An arginine on a helix of the target, a DUF1266 domain-containing protein from Actinomycetota, stands out in this binding site: it meets an aromatic ring, an acid and another arginine from the starting binder. That binder is a 64-residue minibinder that contacts the target through two helices. All structures and binding outcomes here come from computation, not from experiment.

Target sequence: MSIDADVVIRRAVAEGDAWQSWRALRLRGEAPREAPQIPSQHEEGGFIGPTGRPSPGATGEGLCHLKILGLTDSGAAAIAGDFLHESRTPAEAWLDSPDDVAGELDGAAGSRVWATASAACGLLAIGLDPGERAFMLLRGEADPEGRFTGGAYPTFAAAGAWWLREGERTEMAEWALRWVREWTEDWWGPWERATALTFWAAAGIPPENPTVERFLDDLSDEAPSDGWPDDLGLTLRTLEVAHHFNSA

Starting binder sequence: MPTIEELEEKLERLLDEYFEVLDKVTEARDAGAPDEVLASYAKQRDEKFDAIIAQWQKIKRRKA

The arginine is target R112, and its neighbours are F49, D46 and R45 on binder helix 2, which continues to target loop residues T89 and P90. Binder helix 1 runs from the same loop along the target helix carrying R133, M136, L137 and R139. Every mutation below is in the binder, and each mutant is made from and compared with the best design so far.

## Q57E

Q57, on helix 2, has no steady contact with the target. With glutamate in its place, predicted affinity increases, and the mutation is carried forward. E57 has no steady partner on the target either, so the contacts do not explain the gain.

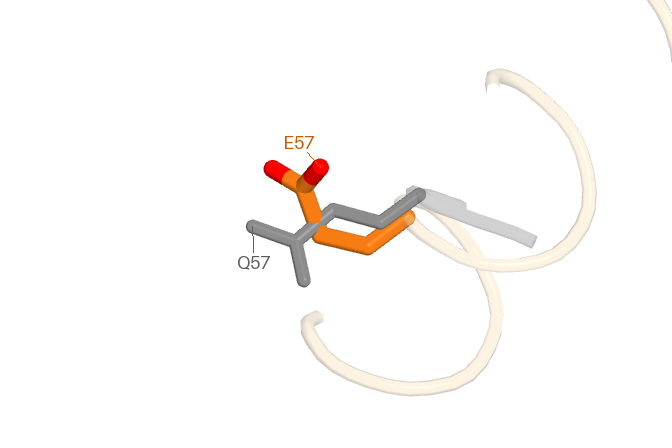
Close-up of Q57E, with the old side chain gray and the new one orange; target residues are blue in close-ups, but none is near enough to be drawn here. Dashes in these pictures mark polar contacts in a single prediction; the text follows the consensus of the predictions, so the two can differ.

## T26V

T26, on helix 1, rests against target R139. Predicted affinity is higher with valine, and this mutant becomes the best design so far. V26 keeps the same contact. Valine has about the shape of threonine with a methyl in place of the hydroxyl, which probably suits the nonpolar stem of the arginine better.

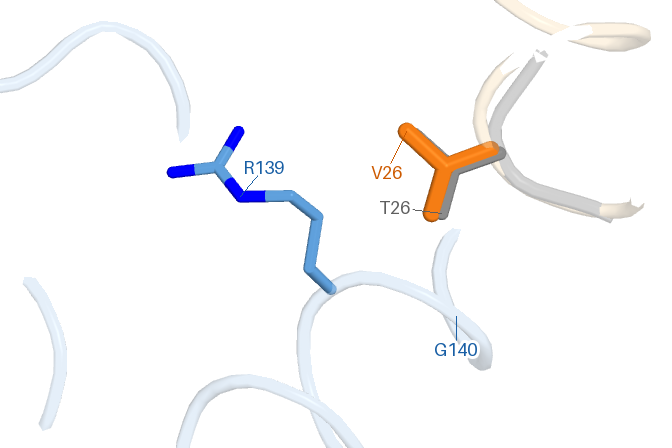
T26V beside target R139 and G140.

## L15F

L15, on helix 1, lies against target loop residues P90 and A91. The phenylalanine mutant is less likely to bind, by the model, so leucine stays. F15 touches A91 but not P90. Binder Y18 gains a contact with target L137, while binder V25 and I53 lose target G140 and T89, respectively. The larger, rigid ring may fit the loop less closely and disturb the packing of both helices.

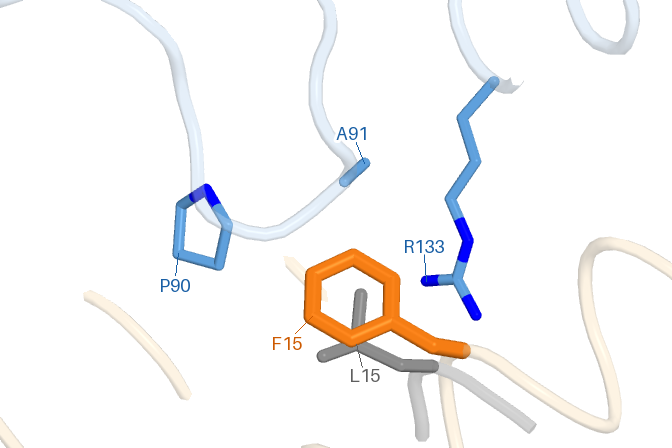
L15F with target P90, A91 and R133.

## F49K

F49, on helix 2, lays its ring against target R112. Predicted affinity decreases sharply with lysine, and the mutation is dropped. The model cannot place this mutant reliably, so there are no new contacts to interpret. A plausible cause is that a flat packing surface gives way to a positive charge beside a positive target residue.

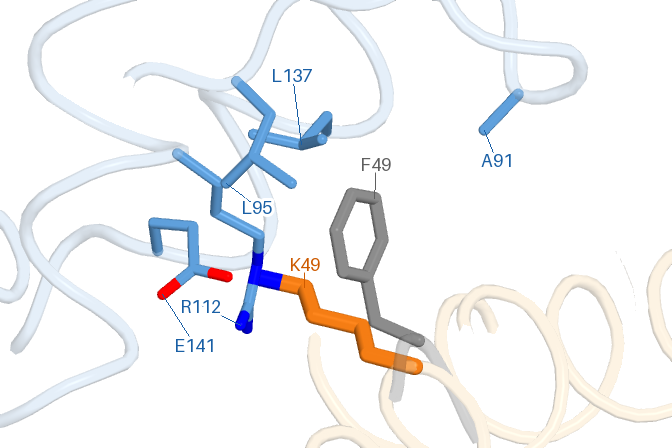
F49K laid onto the earlier design's pose, with target A91, L95, R112, L137 and E141.

## L22R

L22, on helix 1, only grazes target M136, L137 and G140. With arginine here, predicted affinity is much lower, and leucine is retained. R22 contacts M136 and G140 and hydrogen bonds to the M136 backbone. Binder F49 gains target A93, but binder V25 and R45 lose their packing against target G140 and E141. The new hydrogen bond probably cannot repay the cost of putting a charge on a largely nonpolar patch.

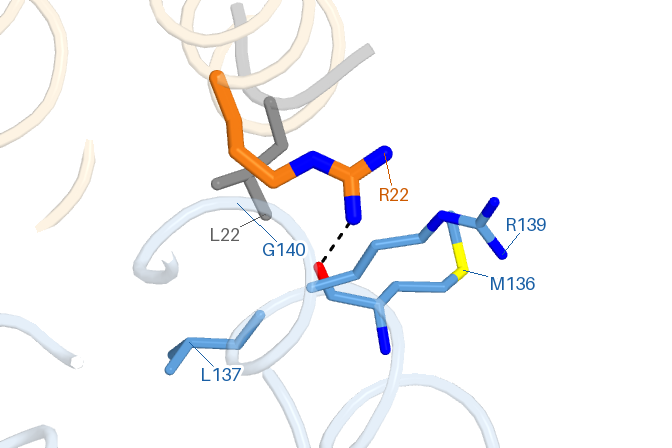
L22R among target M136, L137, R139 and G140.

## D46Q

D46, on helix 2, forms a salt bridge with target R112 while lying near the like charge of target E141. Changing it to glutamine makes the design far less likely to bind, by the model, so aspartate stays. Q46 still hydrogen bonds to R112; elsewhere, binder F49 gains target A93 and binder V25 loses target G140. The charge pairing with R112 appears to be worth more than any relief from repulsion by E141.

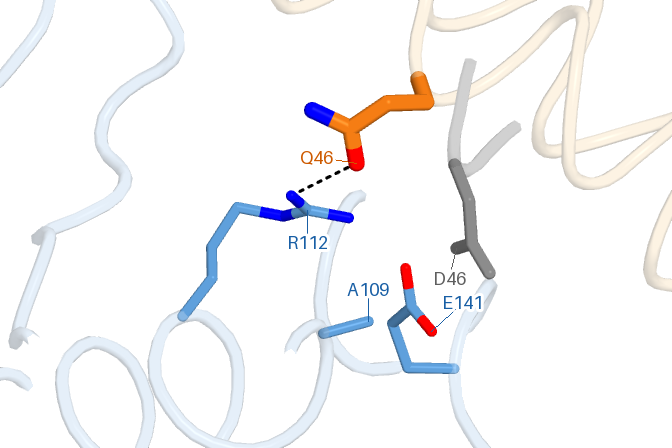
D46Q with target A109, R112 and E141.

## F49Q

This mutant replaces the ring of F49, which sits against target R112, with a neutral amide. Predicted affinity is far lower, and phenylalanine remains. Q49 still touches R112 and hydrogen bonds to target E141, but the binder shifts position, losing the salt bridge from D46 to target R112 and the contact from V25 to target G140. Since both lysine and glutamine fare badly, the likely common cause is loss of the large nonpolar ring.

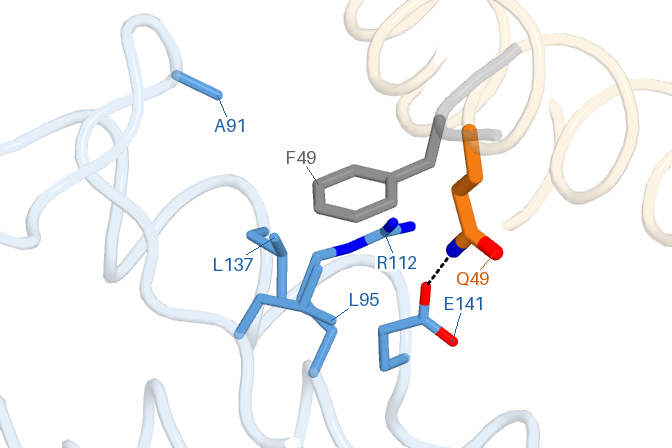
F49Q surrounded by target A91, L95, R112, L137 and E141.

## L11F

L11, on helix 1, touches target P90. With phenylalanine there, predicted affinity decreases greatly, and the mutant is set aside. F11 still reaches P90, but binder L15 loses that proline, and binder I53 and W56 both lose target T89. The extra bulk seems to prop the neighbouring side chains away from the loop.

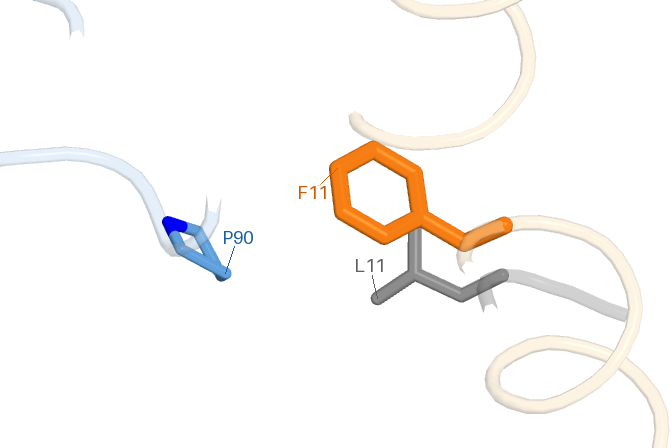
L11F next to target P90.

## Y18R

Y18, on helix 1, makes only glancing contact with target A91, R112 and L137. By the model, the arginine mutant is much less likely to bind, so tyrosine is kept. No dependable bound structure emerges, which leaves the reason uncertain. A positive charge may be poorly tolerated between nonpolar target residues and R112.

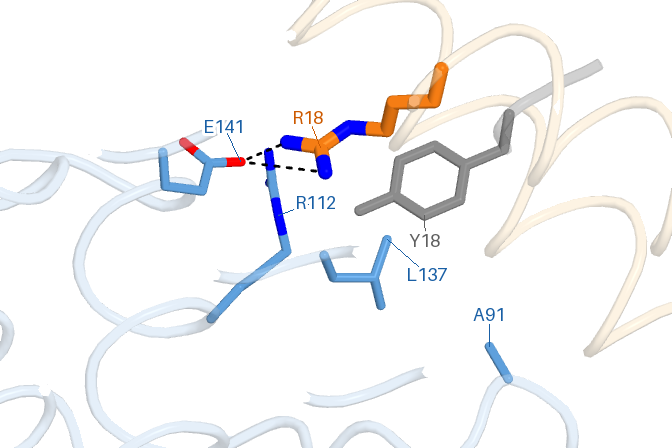
Y18R with target A91, R112, L137 and E141.

## D46Y

Here D46, the salt-bridge partner of target R112, becomes a large, uncharged aromatic residue. Predicted affinity decreases, and the best design so far is unchanged. Y46 rests on target A109 and hydrogen bonds to target E141. Binder F49 gains target A93, while binder R45 loses its hydrogen bond to the target G140 backbone. Binder D50 takes over the salt bridge to R112, which may be why losing the acid costs less here than in D46Q.

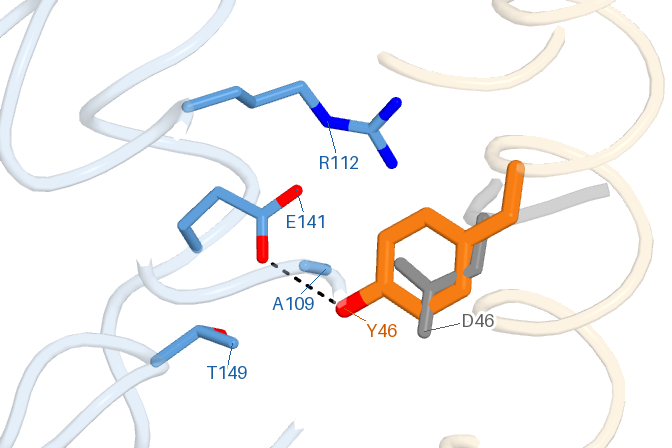
D46Y near target A109, R112, E141 and T149.

## R29I

R29, on helix 1, hydrogen bonds to the backbone of target R139 and A142 and lies against D143 and P144, with its charge close to that of R139. Predicted affinity increases with isoleucine, and the mutation joins Q57E+T26V. I29 gives up those hydrogen bonds and simply packs against R139.

Contacts along helix 1 also rearrange: Y18 gains target A91, and L22 and V26 settle on target M136, while L15, F19 and V25 lose target A91, M136 and G140, respectively. The gain may come from combining less charge repulsion with a side chain compact enough to allow this packing.

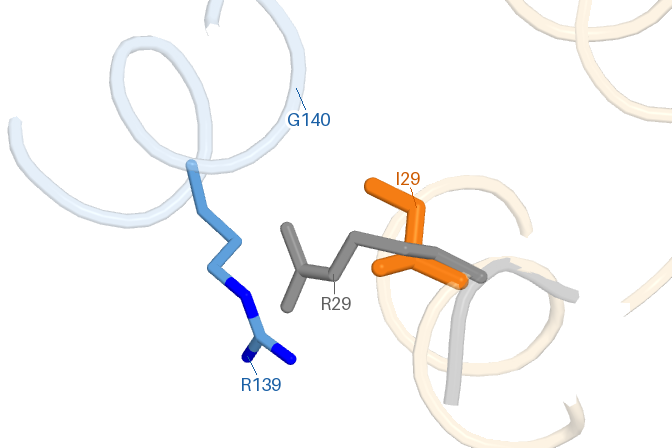
R29I with target R139 and G140, the old binder laid onto the new pose.

## I29Y

The newly installed I29 leans on target R139. Tyrosine at this position gives a much lower predicted affinity, so isoleucine stays. Y29 reaches target D143 and P144 instead, and helix 1 largely returns to its earlier contacts: L15, F19 and V26 touch target A91, M136 and R139, while Y18 loses A91 and both L22 and V26 lose M136. Being uncharged is apparently not enough at position 29, where size and shape also seem to matter.

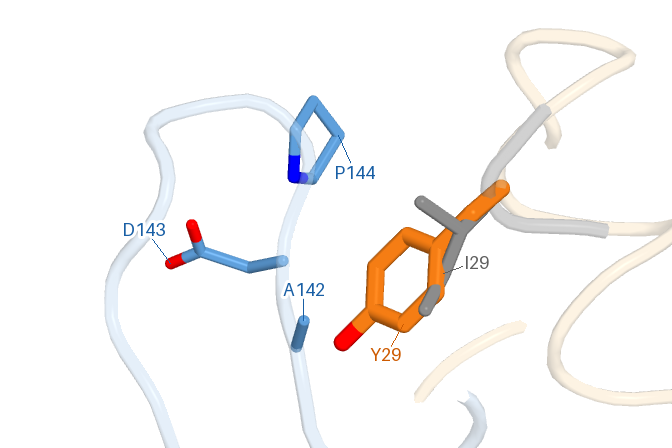
I29Y with target A142, D143 and P144, the old binder laid onto the new pose.

## D30K

D30, on helix 1, forms a salt bridge with target R139. When lysine reverses its charge, predicted affinity decreases steeply, and the mutation is not kept. K30 finds no steady partner, and helix 1 shows the same rearrangement as in I29Y. Losing the attraction to R139 is the likeliest cause.

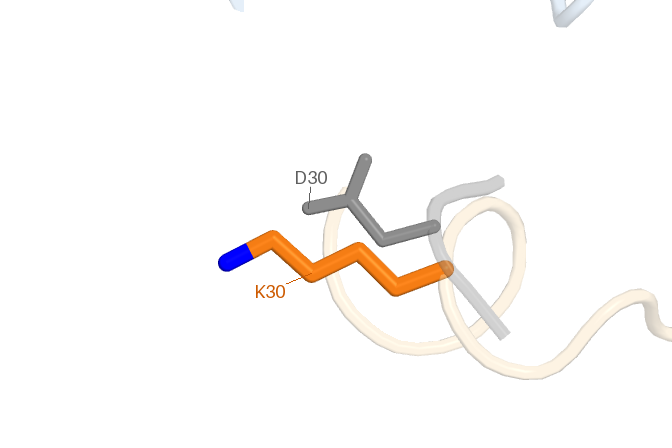
D30K, the old binder laid onto the new pose, with no target residue near enough to be drawn.

## R45K

R45, on helix 2, sits near target R112, forms a salt bridge with target E141 and hydrogen bonds to the target G140 backbone. The lysine mutant has a lower predicted affinity, so arginine remains. K45 packs against E141 and keeps the salt bridge, but the backbone hydrogen bond is gone and helix 1 again slips toward its earlier contacts. Arginine's branched tip probably serves both partners in a way that lysine's single amine does not.

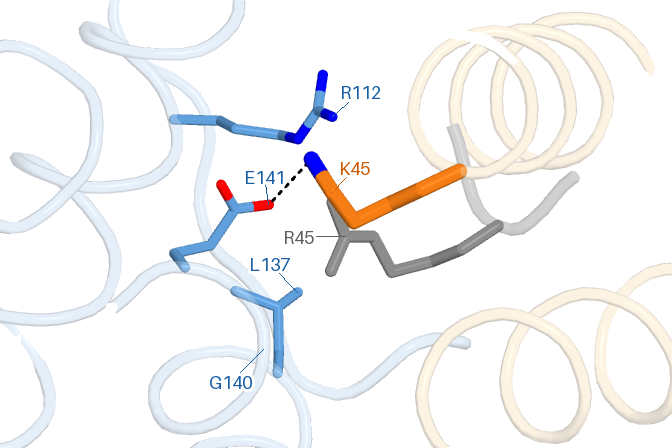
R45K with target R112, L137, G140 and E141.

## I52R

I52, on helix 2, contacts target A91. With arginine, the design is far less likely to bind, by the model, and isoleucine is retained. The mutant's position on the target is too uncertain to show new contacts. A long, charged side chain presumably fits poorly against this small nonpolar loop residue.

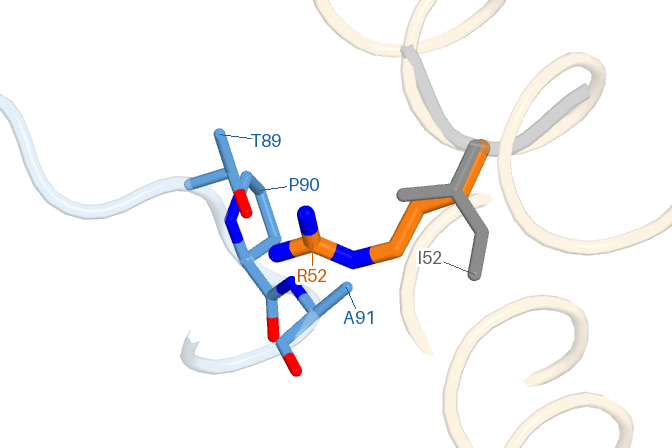
I52R laid onto the earlier design's pose, with target T89, P90 and A91.

## W56Y

W56, on helix 2, covers target T89 and P90. Predicted affinity is about the same with tyrosine, and the best design so far keeps tryptophan. Y56 touches only P90, which suggests that an aromatic ring on the proline supplies most of what this position contributes.

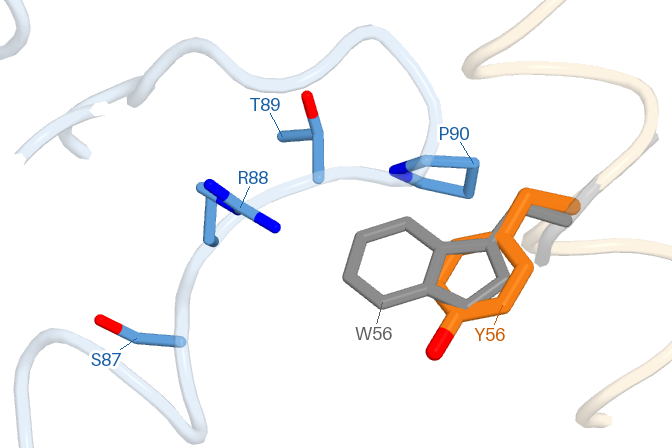
W56Y beside target S87, R88, T89 and P90.

## D30Q

This mutant exchanges D30, the acid paired with target R139, for a neutral amide. Predicted affinity is much lower, and aspartate stays. Q30 makes no lasting contact, binder I29 loses R139, and much of helix 1 reverts to its earlier packing. Because a neutral residue and a positive one both cost heavily, the missing salt bridge is a likelier explanation than repulsion alone.

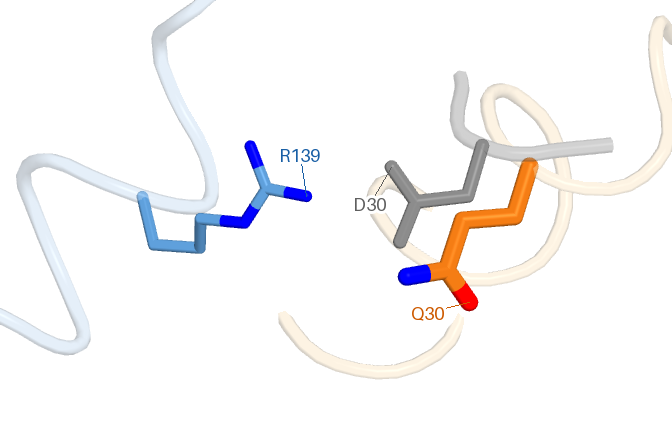
D30Q with target R139, the old binder laid onto the new pose.

## The resulting design

The best design overall is Q57E+T26V+R29I. Its predicted affinity is far higher than that of the starting binder, and its interface is modelled with confidence.

Final binder sequence: MPTIEELEEKLERLLDEYFEVLDKVVEAIDAGAPDEVLASYAKQRDEKFDAIIAQWEKIKRRKA

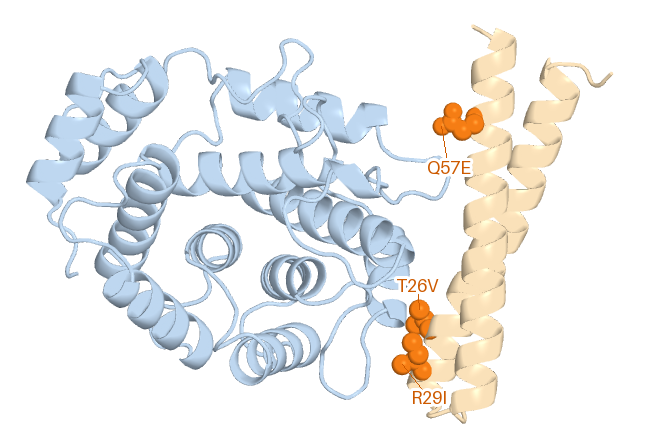
The whole final complex, with the target pale blue, the binder pale orange and the side chains that differ from the start as orange spheres.

## What this target wants from a binder

The predictions favor a nonpolar contact surface bordered by matched charges. Binder D30 and D46 supply acids for target R139 and R112, and arginine at binder position 45 engages both target E141 and the G140 backbone. Near target M136 and R139, the compact, branched side chains of binder V26 and I29 are preferred. Glutamate is favored over glutamine at position 57, without a contact to explain it.

In the middle of the interface, the predictions favor keeping binder F49 against target R112 and A91, Y18 and I52 against A91, and L22 against R133, M136 and L137. Target P90 is best served by leucines at binder positions 11 and 15, with either tryptophan or tyrosine at 56. Binder F19 and I53 also line the interface, but no mutant tests them.

The changes to avoid, by the model, are positive charges at binder positions 18, 22, 49 and 52, a polar replacement for F49, aromatic bulk at 11, 15 and 29, and removal of the acid at 30 or 46. In these predictions, a new hydrogen bond does not make up for a lost salt bridge or poorer nonpolar packing.